Q: What chemical problem does this site pose for a binder?

A: The target, an Nmd3 N-terminal domain-containing protein from a Candidatus Aenigmatarchaeota archaeon, mixes lysines and arginines with aromatic and polar side chains. A binder must cover the nonpolar surface while accommodating charges that are costly to strip of water. Every structure and effect here is computed, with no experimental confirmation.

Q: The target sequence, possibly a single domain, is: MRKKFCPKCGKATEKFYDNLCSECFLEKISFKDLIPDKISIKVCKYCGRVLWRNKYFNRVNDAVEEILSRLFKKDEIKEVFYEILDGKVSVKIWIRIDDLEKQEEKVSKLAIKSITCKFCFMKSTGYYQAILQVRASKDISSKILKEVEKQINILSKTDELAFISRIEELKNGFNIFIGSKKAALALVKILRRKFDGKIKISRKLGSIKKGKKLYRYTILLSMVNEWGRRSFNQVKKSLR

The starting 70-residue minibinder is: SNLTDEQMELLEEIYLEIQAVWEDDDLSEAEVRRRAREILRRARAAFGGEHPGLYERIKRDAYDQLGISQ

Computed backbone of the complex, before any changes:
Amino acid sequence: MRKKFCPKCGKATEKFYDNLCSECFLEKISFKDLIPDKISIKVCKYCGRVLWRNKYFNRVNDAVEEILSRLFKKDEIKEVFYEILDGKVSVKIWIRIDDLEKQEEKVSKLAIKSITCKFCFMKSTGYYQAILQVRASKDISSKILKEVEKQINILSKTDELAFISRIEELKNGFNIFIGSKKAALALVKILRRKFDGKIKISRKLGSIKKGKKLYRYTILLSMVNEWGRRSFNQVKKSLR
Amino acid sequence: SNLTDEQMELLEEIYLEIQAVWEDDDLSEAEVRRRAREILRRARAAFGGEHPGLYERIKRDAYDQLGISQ
């Protein structure tokens, strides 16, 4: 019986892939050039947000995964693994063609550029959508400012514009300039639960962008007491 | 101490224009600098007189956001 042989290596084989044995065929197949030589990302030096093109990420790993996910445009690439160490990304790809598998790997340079992101730029230049005008005694005003700072920090985790861009100190309170009107309105709800007083909300058309109206809010907080202290004192007096 | 409504609108426009330059990965450094200079010329006209400290912050942070040296 006549055996068939690979024309490149001479190995006896019954199955051919593009006229070669499996080993010779896999040697000519490479997707290594699709792995980038350099992965370039940006990191905000103030908030630590990771940036690639027009997308924001919490971690460098998340940006690298997004970049490498583009390798899946090739159907032959079935799995992608990576490791970030010492300014490099070791990338491993698993390739399947018919019933054959191949692994390839490449080390990409990781270039990280320190920048100021859009949101930190807006904060540093005084951007705001709302002003909280706090009017109260010095003690109550200080407590309100402390609560606003605490809550803005919490809200900033889900709202990139939840920042204080400026604080104006007054004899009878503060003017607190807040980037996000959504965050400012959420603060009103929180402060209404903790402090007794009057709250007046007004708005003014600030600009029109691409047919969308952008309003600036002024929120006047005329506060008298902290709720817990007032309620406690009234109860004591009534029991007498 | 306070910006006019018109100055605040221009500040917002500056943020958007800088973002557009930043998002364009195809620009050379020279083209980024040219576009940044054009944007900052308008910022200087609006803020450089009455708000020179604000203008300098805008300039510094715009170049920093774009990842180029001044």
């Amino acid at each position: 019986m006549r055996k068939k042989f690979c024309p490149k290596c001479g190995k006896a084989t019954e199955k051919f892939y593009d006229n070669l044995c499996s080993e010779c065929f896999l040697e000519k197949i490479s997707f290594k050039d699709l792995i980038p030589d350099k992965i370039s990302i940006k990191v905000c030096k103030y908030c630590g947000r990771v940036l690639w093109r027009n997308k924001y990420f919490n971690r460098v790993n998340d940006a690298v995964e997004e970049i490498l996910s583009r390798l899946f445009k090739k159907d032959e690439i079935k799995e992608v693994f990576y490791e970030i160490l010492d300014g490099k990304v070791s990338v491993k790809i698993w390739i399947r063609i018919d019933d054959l598998e191949k692994q390839e790997e490449k080390v990409s340079k990781l270039a990280i550029k320190s920048i100021t992101c859009k949101f930190c730029f807006m904060k540093s230049t005084g951007y705001y959508q709302a002003i909280l005008q706090v009017r109260a005694s010095k003690d109550i005003s200080s407590k309100i400012l402390k609560e606003v700072e605490k809550q803005i920090n919490i809200l900033s985790k889900t709202d990139e514009l939840a920042f204080i861009s400026r604080i104006e100190e007054l004899k009878n309170g503060f003017n607190i300039f807040i980037g996000s009107k959504k965050a400012a309105l959420a603060l009103v709800k929180i402060l209404r639960r903790k402090f007794d007083g009057k709250i007046k909300i007004s708005r003014k058309l600030g600009s029109i962008k691409k047919g969308k109206k952008l309003y600036r809010y002024t929120i006047l907080l005329s506060m008298v007491n902290e709720w817990g202290r007032r309620s406690f004192n009234q109860v004591k007096k009534s029991l007498r | 101490s306070n910006l006019t409504d018109e100055q605040m609108e221009l500040l917002e426009e500056i943020y958007l224009e800088i973002q557009a330059v930043w998002e364009d990965d195809d620009l050379s450094e020279a083209e980024v600098r040219r576009r940044a200079r054009e944007i900052l010329r308008r910022a200087r006209a609006a803020f450089g007189g009455e708000h020179p400290g604000l203008y300098e912050r805008i300039k510094r942070d715009a170049y920093d956001q774009l990842g180029i040296s001044q």

Beginning with this as the working design, is the binder replacement pair Q19F/D64L expected to enhance or reduce affinity?

A: It is expected to reduce it. Q19 in helix 1 rests against target K118, while D64 in helix 3 pairs with target K45 and hydrogen-bonds to T116. Leucine can make neither polar bond, a plausible cost, but the variant cannot be placed reliably.

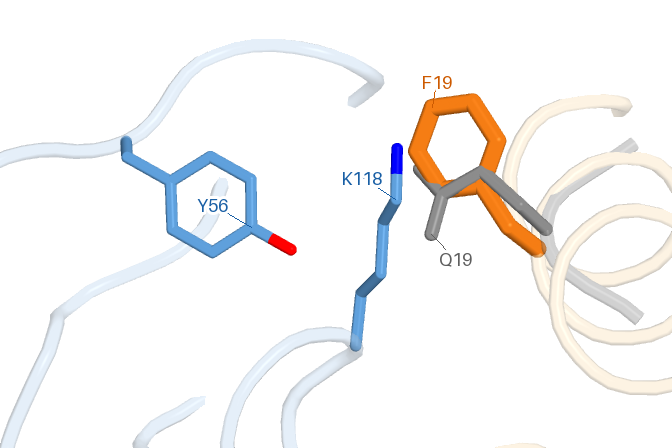
Q19F, overlaid on the earlier pose near Y56 and K118, with the old side chain gray, the new one orange and target residues blue. In every panel, a dashed line is a polar contact in that particular model; some don't hold up in repeat predictions, and the text doesn't count them.

Q: If the working design acquires L11S/Q65E, which way does binding move?

A: Downward, most likely, with no dependable pose. Serine offers less nonpolar surface than L11, which lies against target T125 from helix 1. Q65 in helix 3 only grazes the target's I115 to K118 stretch and F121. Either replacement could be responsible.

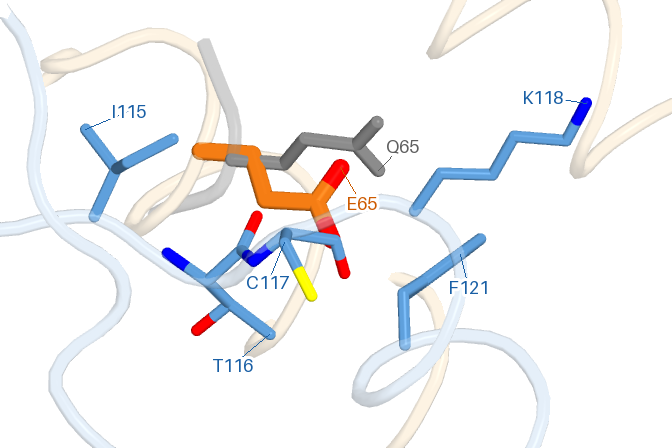
Q65E, overlaid on the earlier pose near target I115, T116, K118 and F121.

Q: Does L11E/Y15E keep, gain or lose binding?

A: It is predicted to lose binding. Y15 in helix 1 covers target F121, M122, T125 and Y127, hydrogen-bonding to T125 and the M122 backbone. The new pose is uncertain, but burying glutamates on this patch is probably costly.

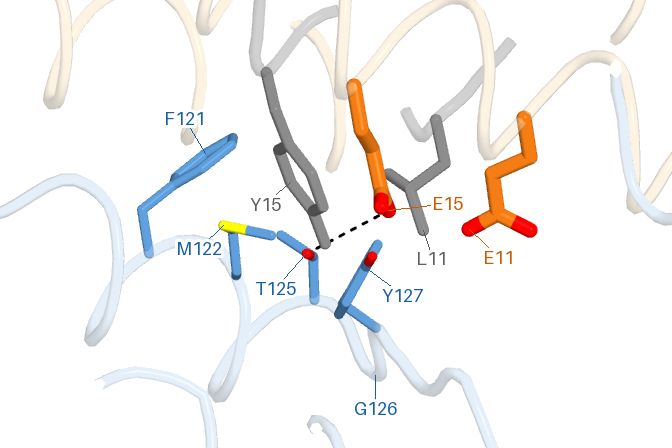
L11E/Y15E beside target F121, M122, T125 and Y127.

Q: With D64N/L66P, would the binder hold on more firmly?

A: No, less firmly, by prediction, and without a trustworthy pose. Asparagine lacks the charge that pairs D64 with target K45. L66 hardly reaches target K113, but proline there could disrupt the end of helix 3.

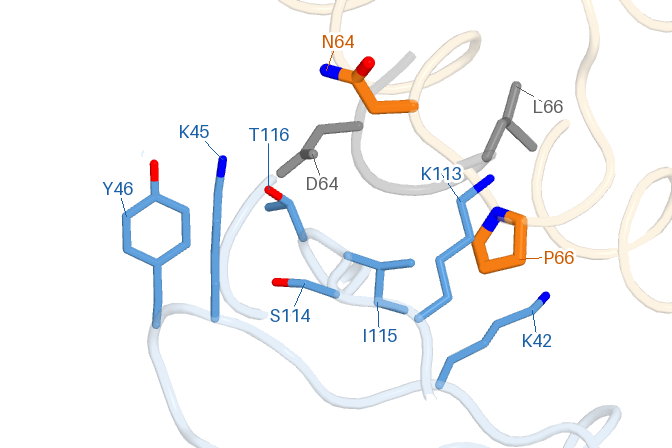
D64N/L66P near target K45, K113, I115 and T116.

Q: Is D25E/D26S expected to enhance or reduce affinity?

A: Neither is expected. Both sit in a binder loop, where position 25 just brushes target R53 and position 26 has no lasting contact, before or after. Binder E23 gains a hydrogen bond to target N54, but the working design stays unchanged.

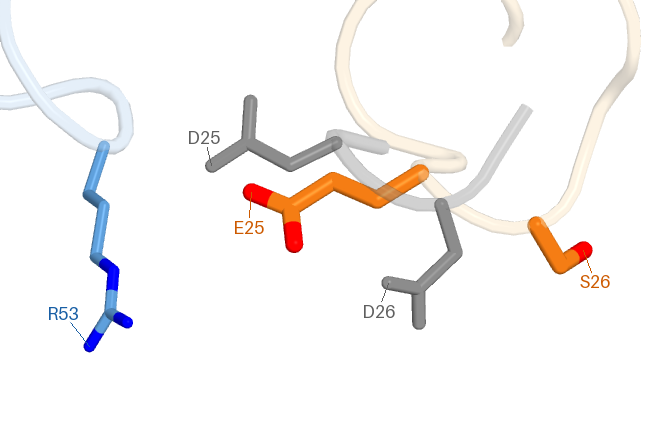
D25E/D26S with target R53.

Q: Where does D5M/D64N send binding?

A: Downward, the prediction says. D5 in helix 1 forms a salt bridge with target K204, so both replacements remove an acid facing a lysine. That suggests these charges help, though neither is tested alone and the variant's placement is unclear.

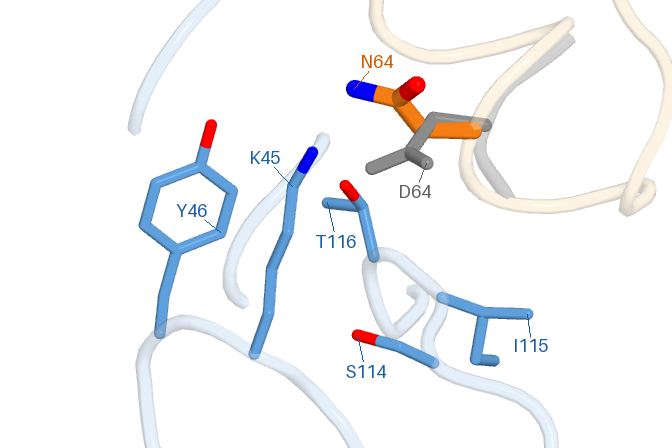
D64N, overlaid on the earlier pose near target K45, I115 and T116.

Q: Is the next step, D5Q/E13Q, likely to keep, gain or lose binding?

A: It is predicted to lose binding, with no reliable pose. Glutamine cannot reproduce the D5 salt bridge to target K204, and E13 in helix 1 only skims target K209. Weaker attraction to this basic region may be the cause.

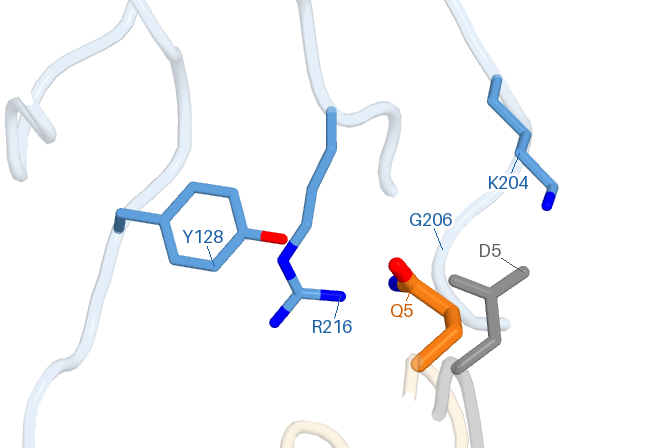
D5Q near target Y128, K204, G206 and R216.

Q: Would Y15S/W22F give a firmer hold?

A: No, a looser one is predicted. Serine removes the ring covering the target's F121 patch, and phenylalanine shrinks W22, which lies in helix 1 against target K42, L51 and Y56. Lost packing is plausible, but the pose is too uncertain to show it.

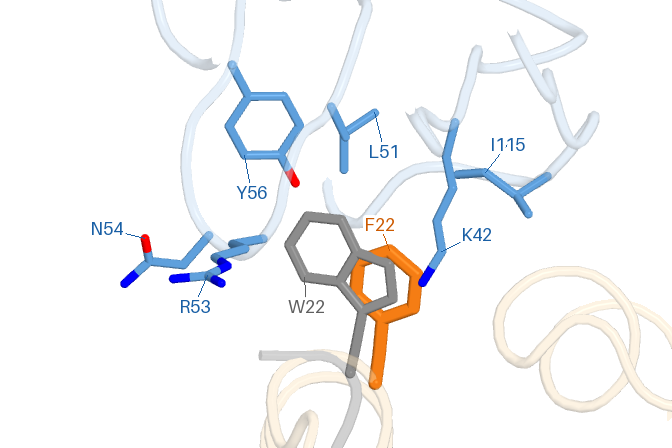
W22F among target K42, L51 and Y56.

Q: Is E12G expected to enhance or reduce affinity?

A: It is expected to reduce it, and no convincing pose emerges. From helix 1, E12 forms salt bridges with target K209 and R216, hydrogen-bonds to S207 and leans on Y127. This lone replacement shows that the position matters, probably through those contacts, although glycine can also destabilize a helix.

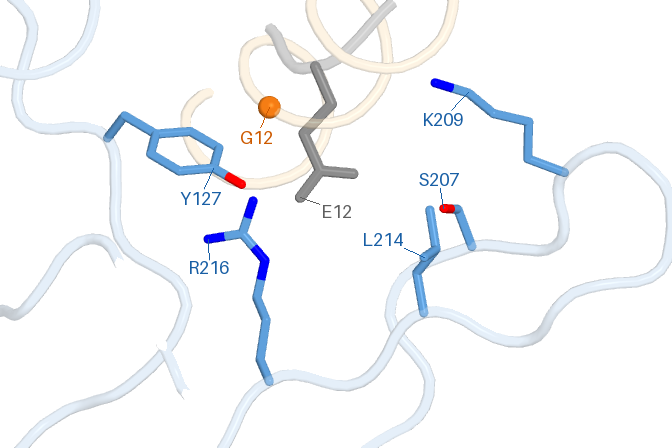
E12G near target Y127, S207, K209 and R216.

Q: If the working design takes E23L/Q65K, which way does binding go?

A: Probably nowhere; the prediction stays flat. E23 in helix 1 rests on target N54, and Q65 makes only glancing contact. With no reliable pose for the variant, this is weak evidence of tolerance, and the pair is not kept.

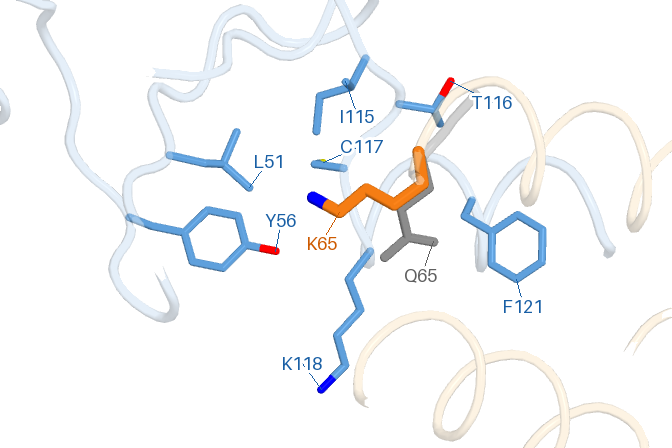
Q65K, overlaid on the earlier pose near target I115, T116, K118 and F121.

Q: Does L16D keep, gain or lose binding?

A: It is predicted to gain a great deal. L16 in helix 1 merely lies against target K209, whereas aspartate forms salt bridges with both K118 and K209. An acid apparently suits the space between these lysines. Binder I18 also meets target F121, while L11 leaves T125. L16D enters the working design.

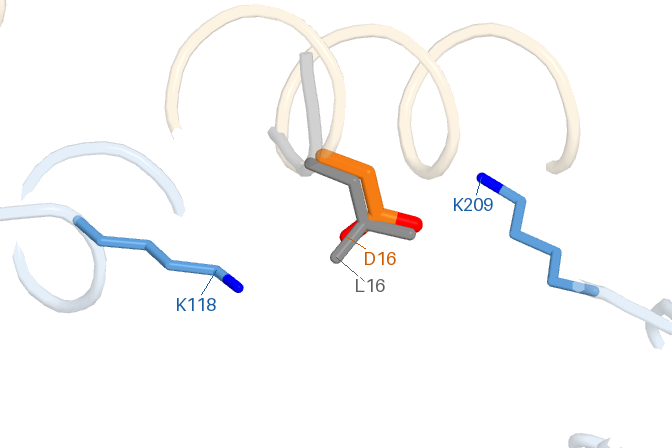
L16D with target K118 and K209.

Q: With S1G/D61F added, would the binder hold on more firmly?

A: Yes, far more firmly, by prediction, and both are carried forward. D61 in helix 3 touches target F121 and hydrogen-bonds to S124; phenylalanine instead packs against T116 and F121, plausibly a better match for an aromatic neighbor. At the binder's N-terminus, glycine gives up a hydrogen bond that S1 now makes to target E168.

The binder also shifts, bringing N2 onto target F177 and M8 onto Y127, while breaking the bonds from D5 to K204 and E12 to S207. Neither replacement can take sole credit.

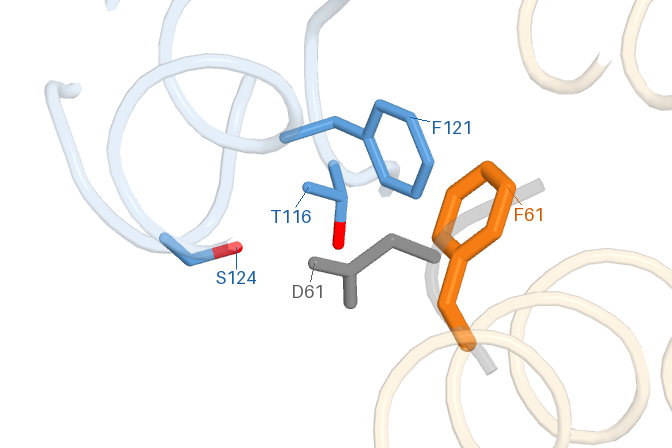
D61F with target T116, F121 and S124.

Q: Is N2P expected to enhance or reduce affinity?

A: Neither is expected, so N2 stays. In the binder's opening loop, it hydrogen-bonds to target R166 and touches F177. Proline keeps F177 and trades the bond for packing on Y128, apparently an even exchange.

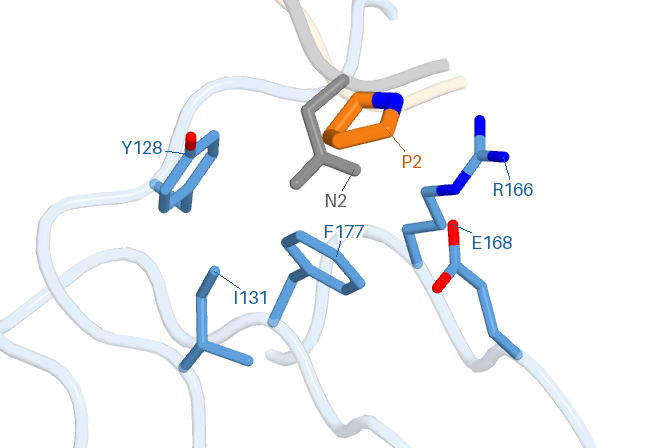
N2P near target Y128, R166 and F177.

Q: Which way does binding move with I14N?

A: Downward, most likely. I14 in helix 1 makes only slight contact with target F121, and asparagine has no steady contact. So small a difference explains little; isoleucine may instead support the binder's own fold.

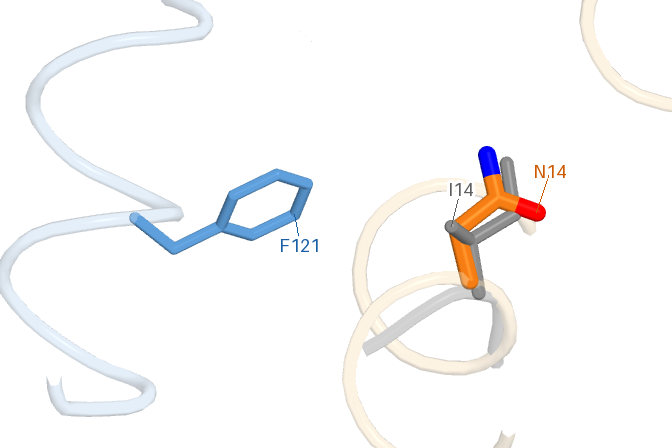
I14N with target F121.

Q: Does L11I/Y15L keep, gain or lose binding?

A: It is predicted to keep it, and the working design stands. Position 11 touches target F121 and T125 either way. Y15 by now hydrogen-bonds to the target backbone at T116 and K118; leucine loses those bonds but still packs against K118 and F121. The pose shifts, and new contacts, including a salt bridge from binder E9 to target R216, may compensate.

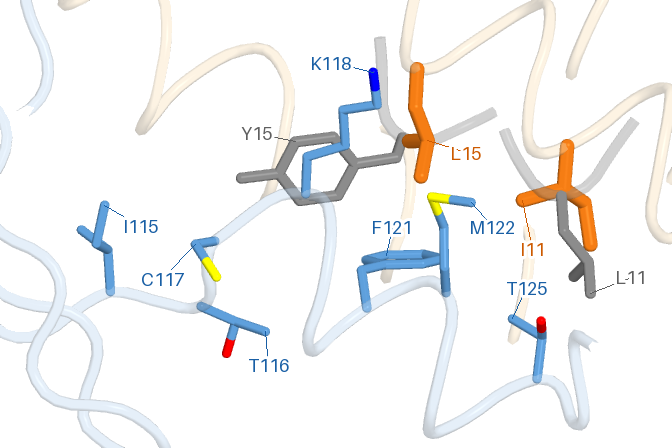
L11I/Y15L near target T116, K118, F121 and T125.

Q: Would Y15I/F61Y give a firmer hold?

A: No, a far weaker one is predicted. I15 touches target K118, F121 and M122 but lacks tyrosine's bonds to the backbone. Y61 keeps F121, loses T116 and bonds to the K118 backbone. As the pose shifts, binder L11 leaves F121. Since the L15 variant also lacks tyrosine's bonds, their loss alone is an unlikely explanation; isoleucine's branched shape or the added hydroxyl at 61 may fit poorly.

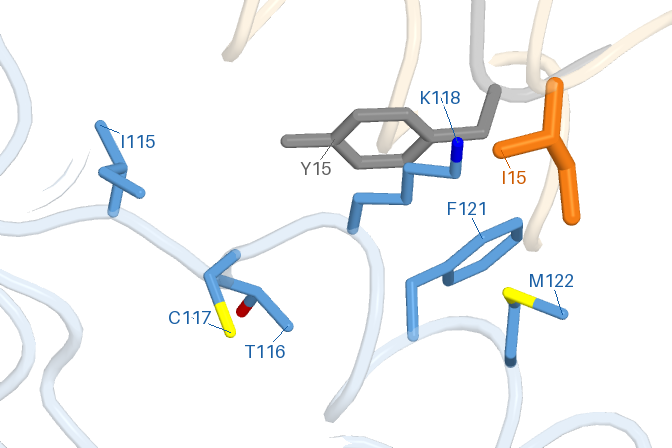
Y15I near target T116, K118, F121 and M122.

Q: Is I14R/F61W expected to enhance or reduce affinity?

A: It is expected to reduce it. R14 has no lasting target contact, and W61 retains target F121 but loses T116, though binder L3 gains G126. Tryptophan may be too bulky, but the result with I14N suggests that losing isoleucine could be enough.

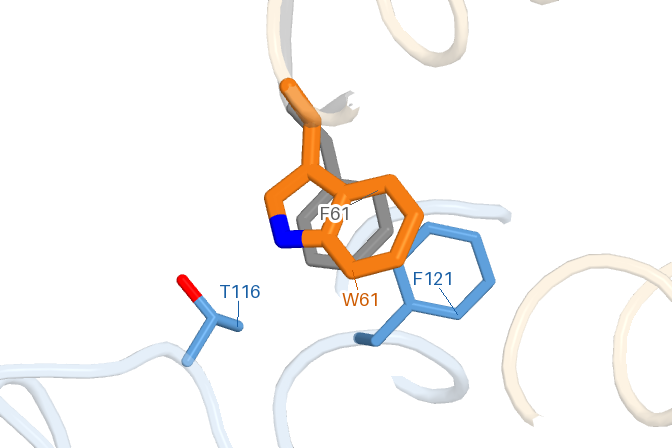
F61W with target T116 and F121.

Q: If the working design acquires M8L/W22Q, where does binding go?

A: Upward, most likely, and both are kept. In helix 1, L8 packs against target Y127, Y128 and R216, as methionine does. Q22 retains target K42 but gives up tryptophan's current contacts with K113 and I115. Binder L11 leaves F121, while D5 regains its salt bridge with K204 and E9 pairs with K209 and R216. The helix may settle better against these charges, though the replacements' roles cannot be separated.

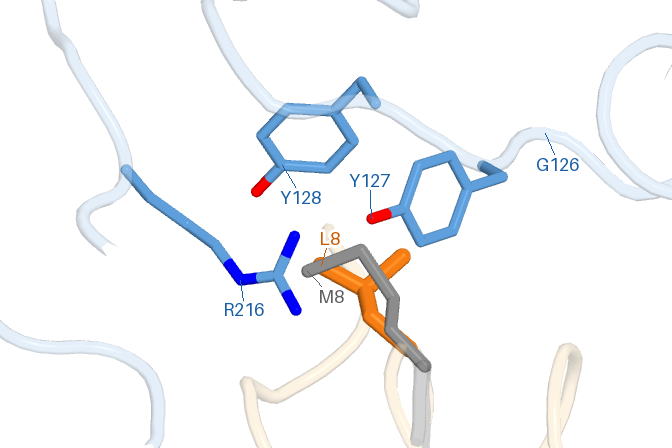
M8L with target Y127, Y128 and R216.

Q: Which design comes out best overall?

A: The one carrying S1G/M8L/L16D/W22Q/D61F, with a confidently modelled interface and far better predicted binding than the start.

Its sequence is: GNLTDEQLELLEEIYDEIQAVQEDDDLSEAEVRRRAREILRRARAAFGGEHPGLYERIKRFAYDQLGISQ

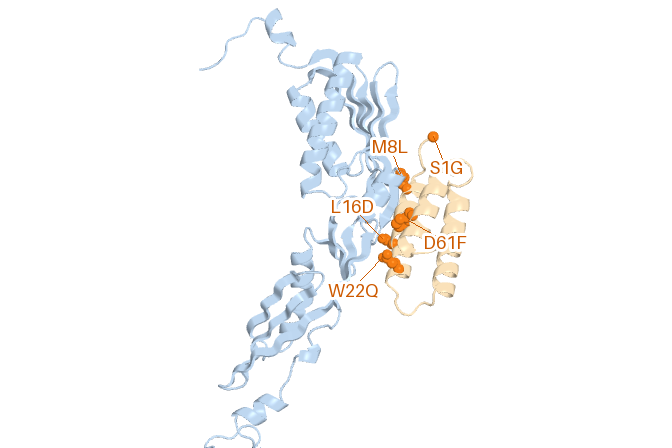
The final complex, with the target pale blue, the binder pale orange and side chains that differ from the start as orange spheres.

Q: What does this target want from a binder?

A: The predictions favor acids along helix 1 facing the target's basic residues. In the final model, D5 pairs with K204 and R216, E9 with K209 and R216, E12 with K118 and K209, D16 with K118, and E23 with K42. From helix 3, D64 pairs with K45. Positions 12 and 16 have the clearest support, each from a single replacement.

They also favor nonpolar cover nearby: binder L8 on target Y127 and Y128, L11 on T125 and Y127, and Y15, I58 and F61 around F121. Leucine can serve at 15, at least alongside I11, and position 22 needs no large ring when paired with L8.

The predictions argue against glycine at 12 and against polar residues in place of I14. On evidence from pairs only, they also disfavor neutralizing D5 or D64, putting serine or glutamate at 11 or 15, using isoleucine at 15, and enlarging F61.